# Side-chain recognition at the surface of a bacterial enoyl reductase

Target, a bacterial enoyl-[acyl-carrier-protein] reductase [NADH]: MLEFKGKKALVTGSTRGIGLETARILAKGGADVCVNYFRSRKNADGAVEELKSYGSDAFAVRANVGNHEHIPPIFEQIKERWGKLDILVSNAALGLPTKAIEMTDKAWHLSMHTNAQALLVLVQKGEFLMPDGSKIVALSSLGSNRYIPGYAAIGVSKAAIETLTKYLAYELAERRINVNTVSGGFIDTDALKSFESYEHMLNEAIRRTPYGRAGKPEEVAEVVAFLCSDRASWVTGQVLVVDGGYSLA

Starting binder, a 92-residue miniprotein: GDDYTVKLRVSPDDDDTLTLIVFLVDDDGDVEATRSYKLIDDGGSMLVFPTDGPYDADDLDEDDDLDDDDVDEYEREVIEVVAESKLRRYRR

The two are predicted to dock like this:
């Protein structure tokens, strides 16, 4: 039986990586999925066609969640097409590297605005479509609570996401709307393969992860999808670490 | 210290990736320093990664910059933040 049959889902940043894998799992589970992209229409079209092949009423919305004016139109399109939203996955982010001592005011503002405040605005603008029992999942990373070189702007913004998760979960609990965060370890994504230092980064992941490898996007996405399901109905306000044991040492 | 200006070259690598080159130019128009970055659209997330490929003055004169219409306002804001950070460090 299809676990997500009849569910309507939005996954931000969903044409590659963890976001796309999450969209795949939801669509194969029977959900109708709204894909979000920023730059590549080609990747968005490809994702939509793939999700349709699983039977999903999939479509794409171009939006940059770092521009909050782009957010209400997402929900107007969902309202027009489906009339409701059962699942919100907030995955889109800005990965702007900086050391804390060197961080400019603009880098701070942009990182907090894109990564942390976008979650808040997505919920504020989308909750009117969300029936009681809906699920909200955000993505974080290990840099929210441990040092990673050059990761200060990302790390502080992800810590804010983790805290927002708790406040939103408490405030939405009367409606049985769960809010959770998944914190991924070192995940081998297609975007990472574009870096000139990819092999070095991958070797560091192998060395530092107790499981001896980088994680796969689908290994994180499976946990995200679990949190989107009715099987997780008693789980709210939590940050679940999915890292192959990386953070233990 | 000396007054510097920042000049930028943004060029596409593929649908998901831009190369940004930041040139620090002195009062005489000479390129004093460069830094390069890749800006990667990872499915709707933007990743900024410094690269080790220094460029020289000849790269500044190439015609392959994206038009203003080819760079989203958000991308432009990210590019400006990266450029500002580089200028600040150099002037120290």
């Amino acid at each position: 039986m299809l676990e997500f049959k009849g569910k309507k889902a939005l996954v931000t940043g969903s044409t590659r990586g963890i976001g796309l894998e999450t969209a795949r799992i939801l669509a194969k589970g029977g959900a109708d999925v709204c894909v979000n992209y920023f730059r590549s229409r080609k990747n968005a079209d490809g994702a939509v066609e793939e999700l349709k092949s699983y039977g999903s009423d999939a479509f794409a919305v171009r939006a940059n969640v770092g521009n909050h004016e782009h957010i209400p139109p997402i929900f107007e399109q969902i309202k027009e097409r489906w009339g409701k939203l059962d699942i919100l996955v907030s995955n889109a982010a800005l990965g702007l590297p900086t050391k804390a001592i060197e961080m400019t005011d603009k880098a701070w503002h942009l990182s907090m605005h894109t990564n942390a405040q976008a979650l808040l605005v997505l919920v504020q603008k989308g909750e009117f479509l969300m029936p009681d029992g809906s699920k909200i999942v955000a993505l974080s990373s290990l840099g929210s609570n441990r040092y990673i070189p050059g990761y200060a702007a990302i790390g502080v913004s992800k810590a804010a996401i983790e805290t927002l998760t708790k406040y939103l979960a408490y405030e939405l609990a009367e409606r049985r709307i769960n809010v959770n965060t998944v914190s991924g370890g070192f995940i081998d994504t297609d975007a990472l393969k574009s870096f000139e230092s990819y092999e070095h980064m991958l070797n560091e992941a192998i060395r530092r992860t107790p499981y001896g490898r980088a994680g796969k996007p689908e290994e994180v996405a499976e946990v995200v999808a679990f949190l989107c399901s009715d099987r997780a109905s008693w789980v709210t306000g939590q940050v679940l670490v999915v890292d192959g044991g990386y953070s233990l040492a | 210290g000396d007054d510097y200006t920042v000049k930028l070259r943004v060029s596409p690598d593929d649908d998901d990736t831009l190369t940004l080159i930041v040139f620090l130019v002195d009062d005489d128009g000479d390129v004093e320093a460069t830094r390069s970055y890749k800006l990667i659209d990872d499915g709707g997330s933007m990743l900024v990664f410094p690269t080790d490929g220094p460029y020289d003055a000849d790269d500044l004169d190439e015609d392959d910059d994206l038009d203003d219409d080819d760079v989203d306002e958000y991308e432009r804001e990210v590019i400006e933040v990266v450029a500002e950070s580089k200028l600040r460090r150099y002037r120290r």

The site is built largely from target loops. In the starting model, the binder's third strand and the following turn meet the target loop S14–R16 and the region around target A191 and F195. Its fourth strand runs along target A93–P97, making backbone hydrogen bonds. Its second helix lies across target F38, R39 and L94 and reaches the target helix bearing K106, A107 and L110.

All structures and effects on binding described here are computed, not measured. Edits always refer to the binder. Each design is made from, and compared with, the best one so far, called the reference.

## 1. G43T/V78L/E84I

G43T/V78L/E84I seems, by prediction, to hurt binding severely. The model cannot place this binder reliably, so only the old contacts offer clues. Binder G43 makes backbone hydrogen bonds with target S14 and T15, binder V78 rests on target L94 and L110, and binder E84 lies against target K106.

Glycine allows a close backbone approach that a branched threonine could obstruct. The larger leucine or the loss of a charge beside a lysine could also contribute. The starting design remains the reference.

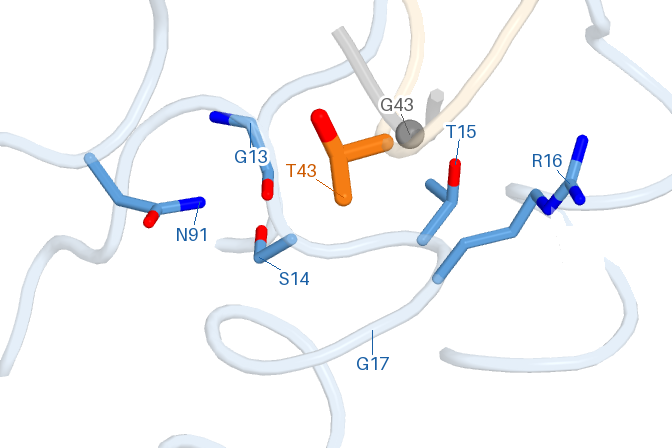
G43T, laid onto the earlier design's pose near target S14, T15 and R16, with the old side chain gray, the new one orange and target residues blue. Dashes in these pictures mark polar contacts in a single prediction; the text goes by what most predictions agree on, which may be fewer bonds.

## 2. D15E/F49E/R89A

With D15E/F49E/R89A introduced, the predicted affinity rises. Binder F49 only packs against target F195. Glutamate keeps that contact, adds target E196, and hydrogen bonds to the backbone of target E196 and S197 and to the serine side chain. A carboxylate suits such a loop, where exposed amide and hydroxyl groups can serve as donors.

Binder E15 reaches target K42 and forms a backbone hydrogen bond with target R39, where aspartate only grazes the surface. R89A removes a marginal contact with target E102. Elsewhere, binder L47 gains contact with target F195, while binder D42 loses its salt bridge to target R16. The bonds at position 49 are a plausible source of the gain, though no edit is isolated. All three are carried forward.

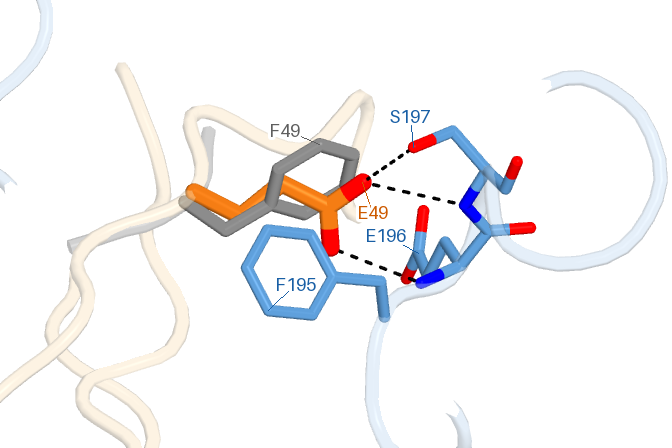
F49E beside target F195, E196 and S197.

## 3. E15R/E49N/E73Y

Carrying E15R/E49N/E73Y, the binder is predicted to bind far worse than the reference. No dependable arrangement of the complex emerges. Arginine at binder position 15 would bring a positive charge toward target K42. Asparagine at 49 is shorter than glutamate and neutral, and may fail to hold the target E196–S197 loop. Binder E73 has only a glancing contact with target N67, leaving the tyrosine's role unclear. The edits are discarded.

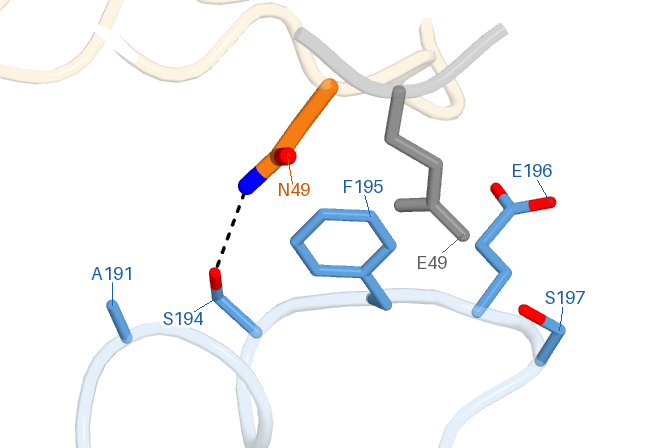
E49N near target F195, E196 and S197.

## 4. R35Q/E75L

For the R35Q/E75L variant, the computed affinity improves. Binder position 35 has no lasting contact with the target before or after. Binder E75 forms a salt bridge with target R39, which leucine only brushes, and binder E15, L18 and D41 also lose contacts with that arginine. Farther along the helix, binder V81 gains target L96 and binder R88 gains target E102.

These contacts do not readily explain the improvement, but they do show that the E75 salt bridge is dispensable in the model. This design becomes the reference.

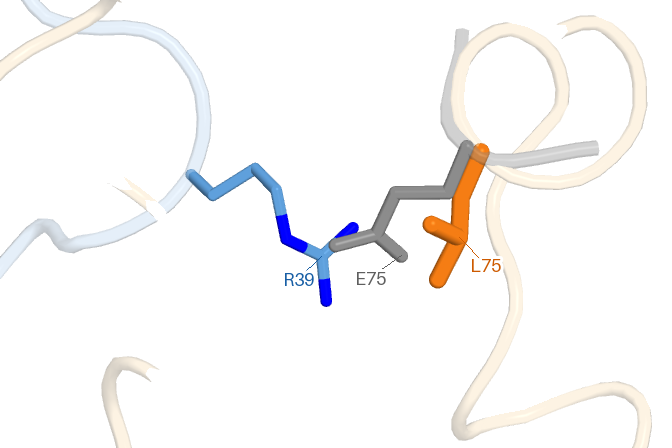
E75L next to target R39.

## 5. G43D/L47N/A89K

Under G43D/L47N/A89K, the predicted affinity drops sharply. Binder D43 hydrogen bonds to target T15 and to the backbone of target F38, R39 and S40, but the glycine's backbone pairing with target S14 and T15 disappears. Binder N47 still touches target F195, now offering a polar amide to an aromatic ring. Binder K89 adds a salt bridge with target E102.

The new polar contacts do not rescue the design, and it is dropped. As in design 1, a large loss accompanies replacement of G43, suggesting that this turn needs glycine, although other edits are present both times.

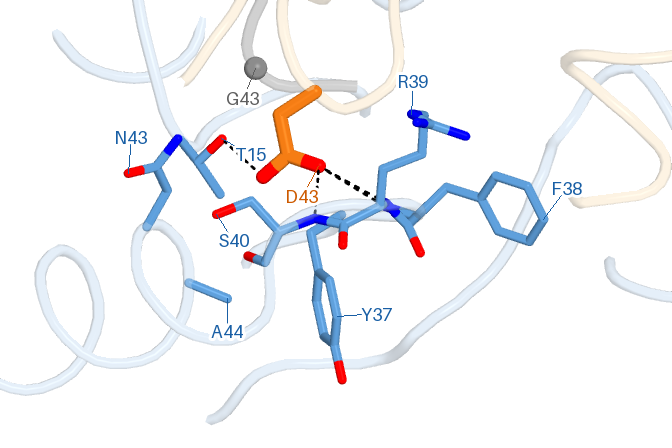
G43D among target T15, Y37, F38, R39 and S40.

## 6. D16L

D16L seems not to matter for predicted binding. Binder D16 forms a salt bridge with target R16 and a hydrogen bond with target N43. Leucine gives up both and simply packs against the arginine. Perhaps this packing compensates, or the polar bonds are worth little in competition with water. The reference keeps D16.

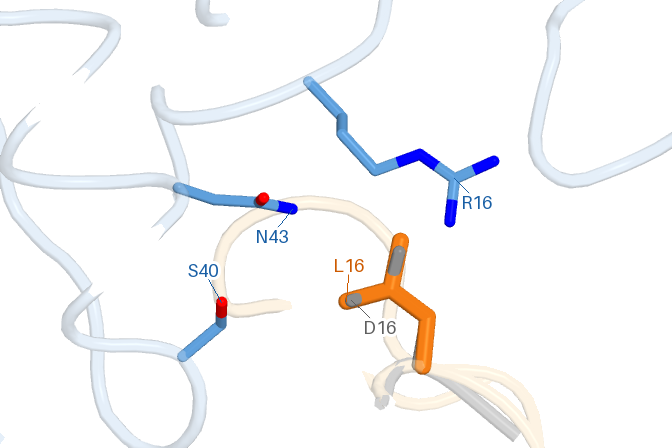
D16L near target R16, S40 and N43.

## 7. D16L/M46S/V81Y

With D16L/M46S/V81Y introduced, the modelled affinity falls steeply. The binder's position on the target becomes uncertain. Since D16L alone is neutral, suspicion falls on the other edits. Binder M46 pairs its backbone with target A93 and G95 and packs on target L94, a nonpolar contact that serine could hardly supply. Binder V81 fits against target L96, K106 and A107, where a tyrosine ring may be too large. None of the edits is kept.

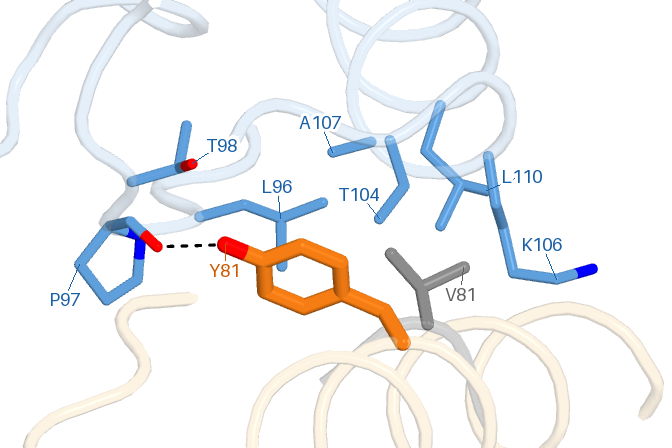
V81Y facing target L96, K106, A107 and L110.

## 8. M46L

Carrying M46L, the binder is expected to bind like the reference. Leucine preserves the backbone bonds to target A93 and G95 and the packing on target L94, and also touches target F38. Small contacts shift elsewhere without net benefit. The position appears to accept either of these sizeable nonpolar side chains, and M46 stays.

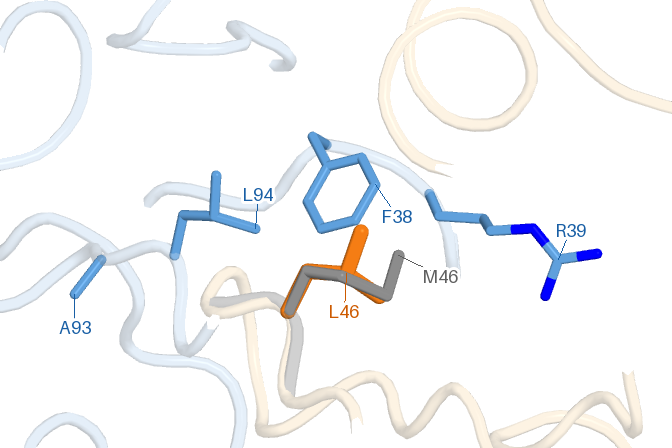
M46L beside target F38, A93 and L94.

## 9. I40V

For the I40V variant, the predicted affinity holds steady. Valine at binder position 40 meets target A191, S194 and F195, just as isoleucine does. Both are branched residues well suited to a strand, and the extra carbon of isoleucine seems to add little. The reference is unchanged.

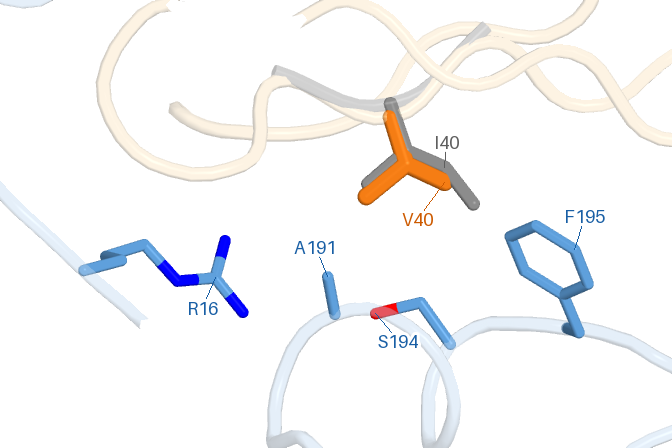
I40V against target A191, S194 and F195.

## 10. V48Q/D72E

Under V48Q/D72E, the computed affinity moves far downward. The model settles on no trustworthy complex. In the reference, binder V48 pairs its backbone with target G95 and packs on target P97, while binder D72 forms a salt bridge with target R39.

D72E preserves the charge, whereas V48Q puts a long polar side chain in place of a compact, strand-favoring one. That makes V48Q the likelier cause, without proving it. Both edits are set aside.

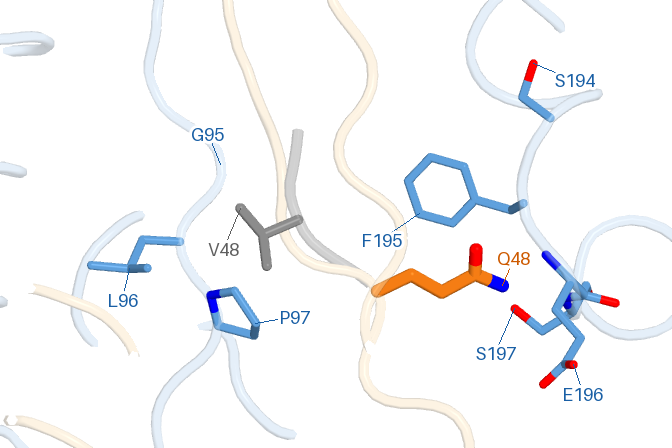
V48Q, laid onto the earlier design's pose near target G95, L96 and P97.

## 11. S85L

S85L appears to help predicted binding. Serine at binder position 85 scarcely reaches target T104 and A107. Leucine packs against both and extends to target T98 and M103. Methionine, alanine and the threonine methyl groups offer a nonpolar surface, which the larger side chain probably shields from water. As this edit stands alone, the gain can be assigned to it, and it enters the reference.

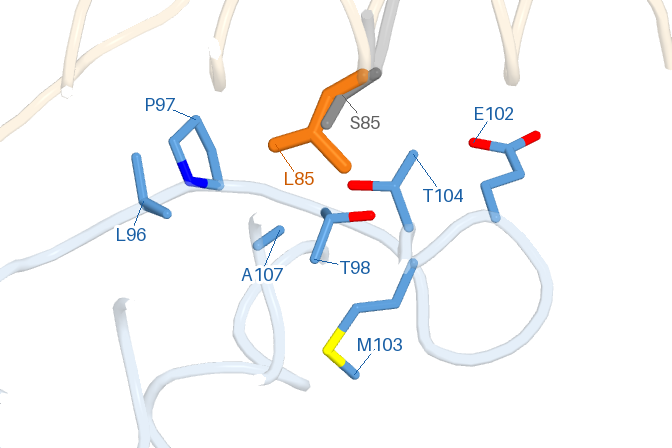
S85L among target T98, M103, T104 and A107.

## 12. E49F/L75E/L85D

With E49F/L75E/L85D introduced, the predicted affinity falls. Binder F49 packs on target L192 and F195 but loses the hydrogen bonds to target E196 and S197. Binder E75 regains its salt bridge with target R39. Binder D85 hydrogen bonds to target T98 and T104, giving up the packing on target M103 and A107.

Positions 49 and 75 revert to their starting residues, so the loss agrees with designs 2 and 4 without separating their effects. At 85, polar bonds may be a poor exchange for nonpolar burial. The reference stands.

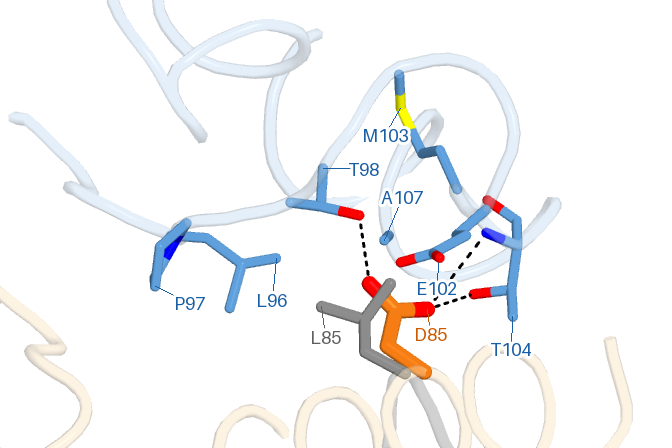
L85D near target T98, M103, T104 and A107.

## 13. S45V/D72L/R88H

Carrying S45V/D72L/R88H, the binder is predicted to bind worse than the reference. Each edit removes a polar interaction. Binder S45 hydrogen bonds to the backbone of target A93, whereas valine lacks the hydroxyl and packs on target N91. Binder L72 loses the aspartate's salt bridge with target R39 and finds no stable substitute. Binder H88 still touches target E102 and T104 but lacks the arginine's bond to the backbone of target M103. Any of these could account for the decline, and none of the edits is retained.

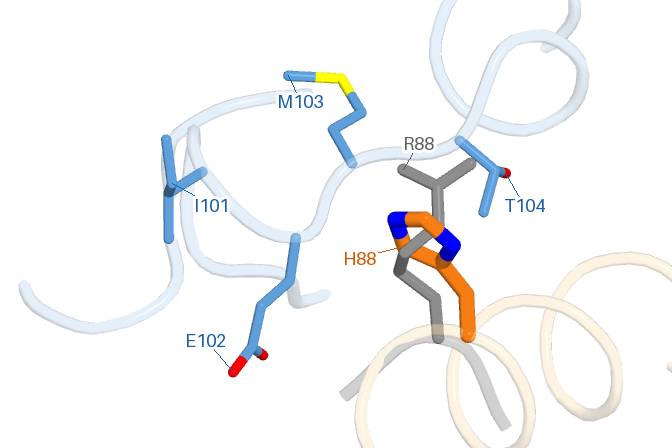
R88H beside target E102, M103 and T104.

## 14. V48Y/L85E/R92M

For the V48Y/L85E/R92M variant, the modelled affinity declines greatly. Binder Y48 keeps the contacts with target G95 and P97, although neighboring binder P50 loses its contact with the proline. Binder E85 only skims target P97, T98 and T104, abandoning the leucine's packing. Binder M92 loses the arginine's contacts with target I101 and E102.

The end of the binder helix thus loses much of its hold, which fits the preference for leucine at 85. The tyrosine's bulk may add to the cost. This design is not carried forward.

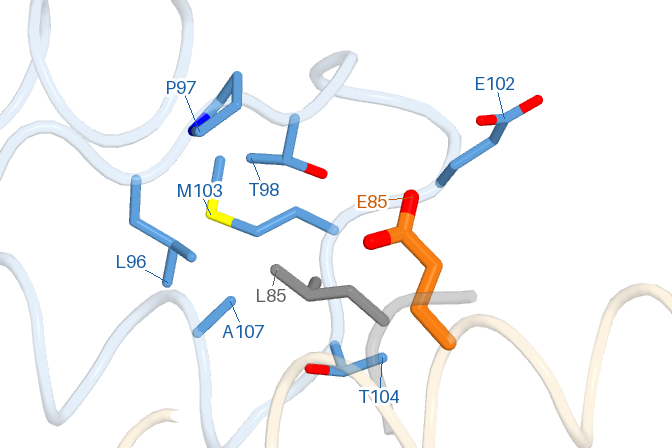
L85E near target P97, T98 and T104.

## 15. D41T/D42E/S45I

Under D41T/D42E/S45I, the predicted affinity moves downward. Binder T41 loses the backbone hydrogen bond that D41 makes with target R16. Binder E42 trades packing on target A191 for a salt bridge with target R16 and a hydrogen bond to target T15. Binder I45 packs on target N91 and A92 but cannot make the serine's bond to the backbone of target A93.

Design 13 also loses that bond and also declines, which suggests a role for the hydroxyl, though neither design isolates it. The reference is kept.

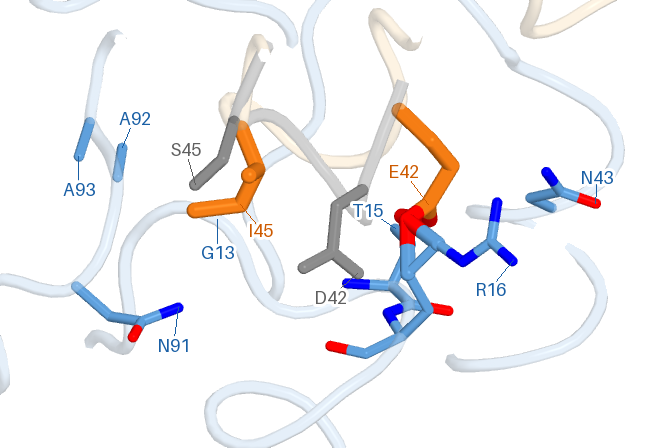
D42E and S45I near target T15, R16, N91, A92 and A93.

## What the target asks of a binder

The best design is design 11, which carries D15E/R35Q/F49E/E75L/S85L/R89A. It is predicted to bind far better than the starting binder, and its interface is modelled with confidence.

Its sequence: GDDYTVKLRVSPDDEDTLTLIVFLVDDDGDVEATQSYKLIDDGGSMLVEPTDGPYDADDLDEDDDLDDDDVDEYLREVIEVVAELKLRAYRR

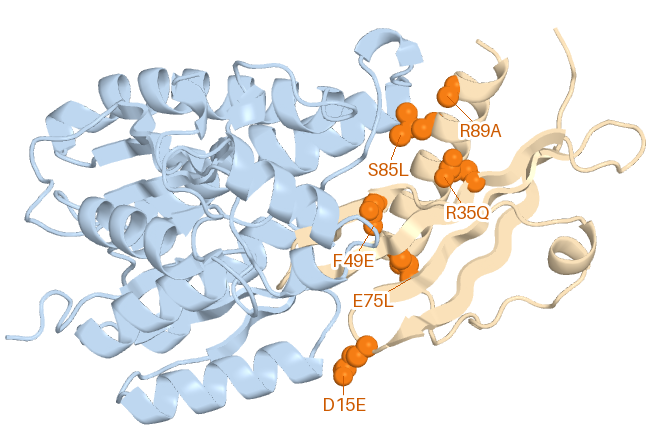
The final complex, with the target pale blue, the binder pale orange and the side chains that differ from the start as orange spheres.

The predictions favor a binder whose backbone pairs with the target loops: G43 against target S14 and T15, and positions 46 and 48 against target A93 and G95. Nonpolar side chains support this pairing, with methionine or leucine at 46 on target L94, valine at 48 on target P97, and isoleucine or valine at 40 on target F195. Along the binder helix, the best design keeps compact valines at 78 and 81. The clearest single gain is leucine at 85, against target T98, M103, T104 and A107.

The favored polar groups often address the target backbone: binder S45 at target A93, binder E49 at target E196 and S197, and binder R88 at target M103. Binder E15 also complements target K42. These preferences rest on combined edits and are less certain. Salt bridges are not rewarded automatically, since those of binder D16 and E75 can be lost without a predicted penalty.

With the same caution, the predictions argue against a side chain at 43, nonpolar branching at 45, serine at 46, glutamine or tyrosine at 48, a bulky ring at 81 and an acid at 85.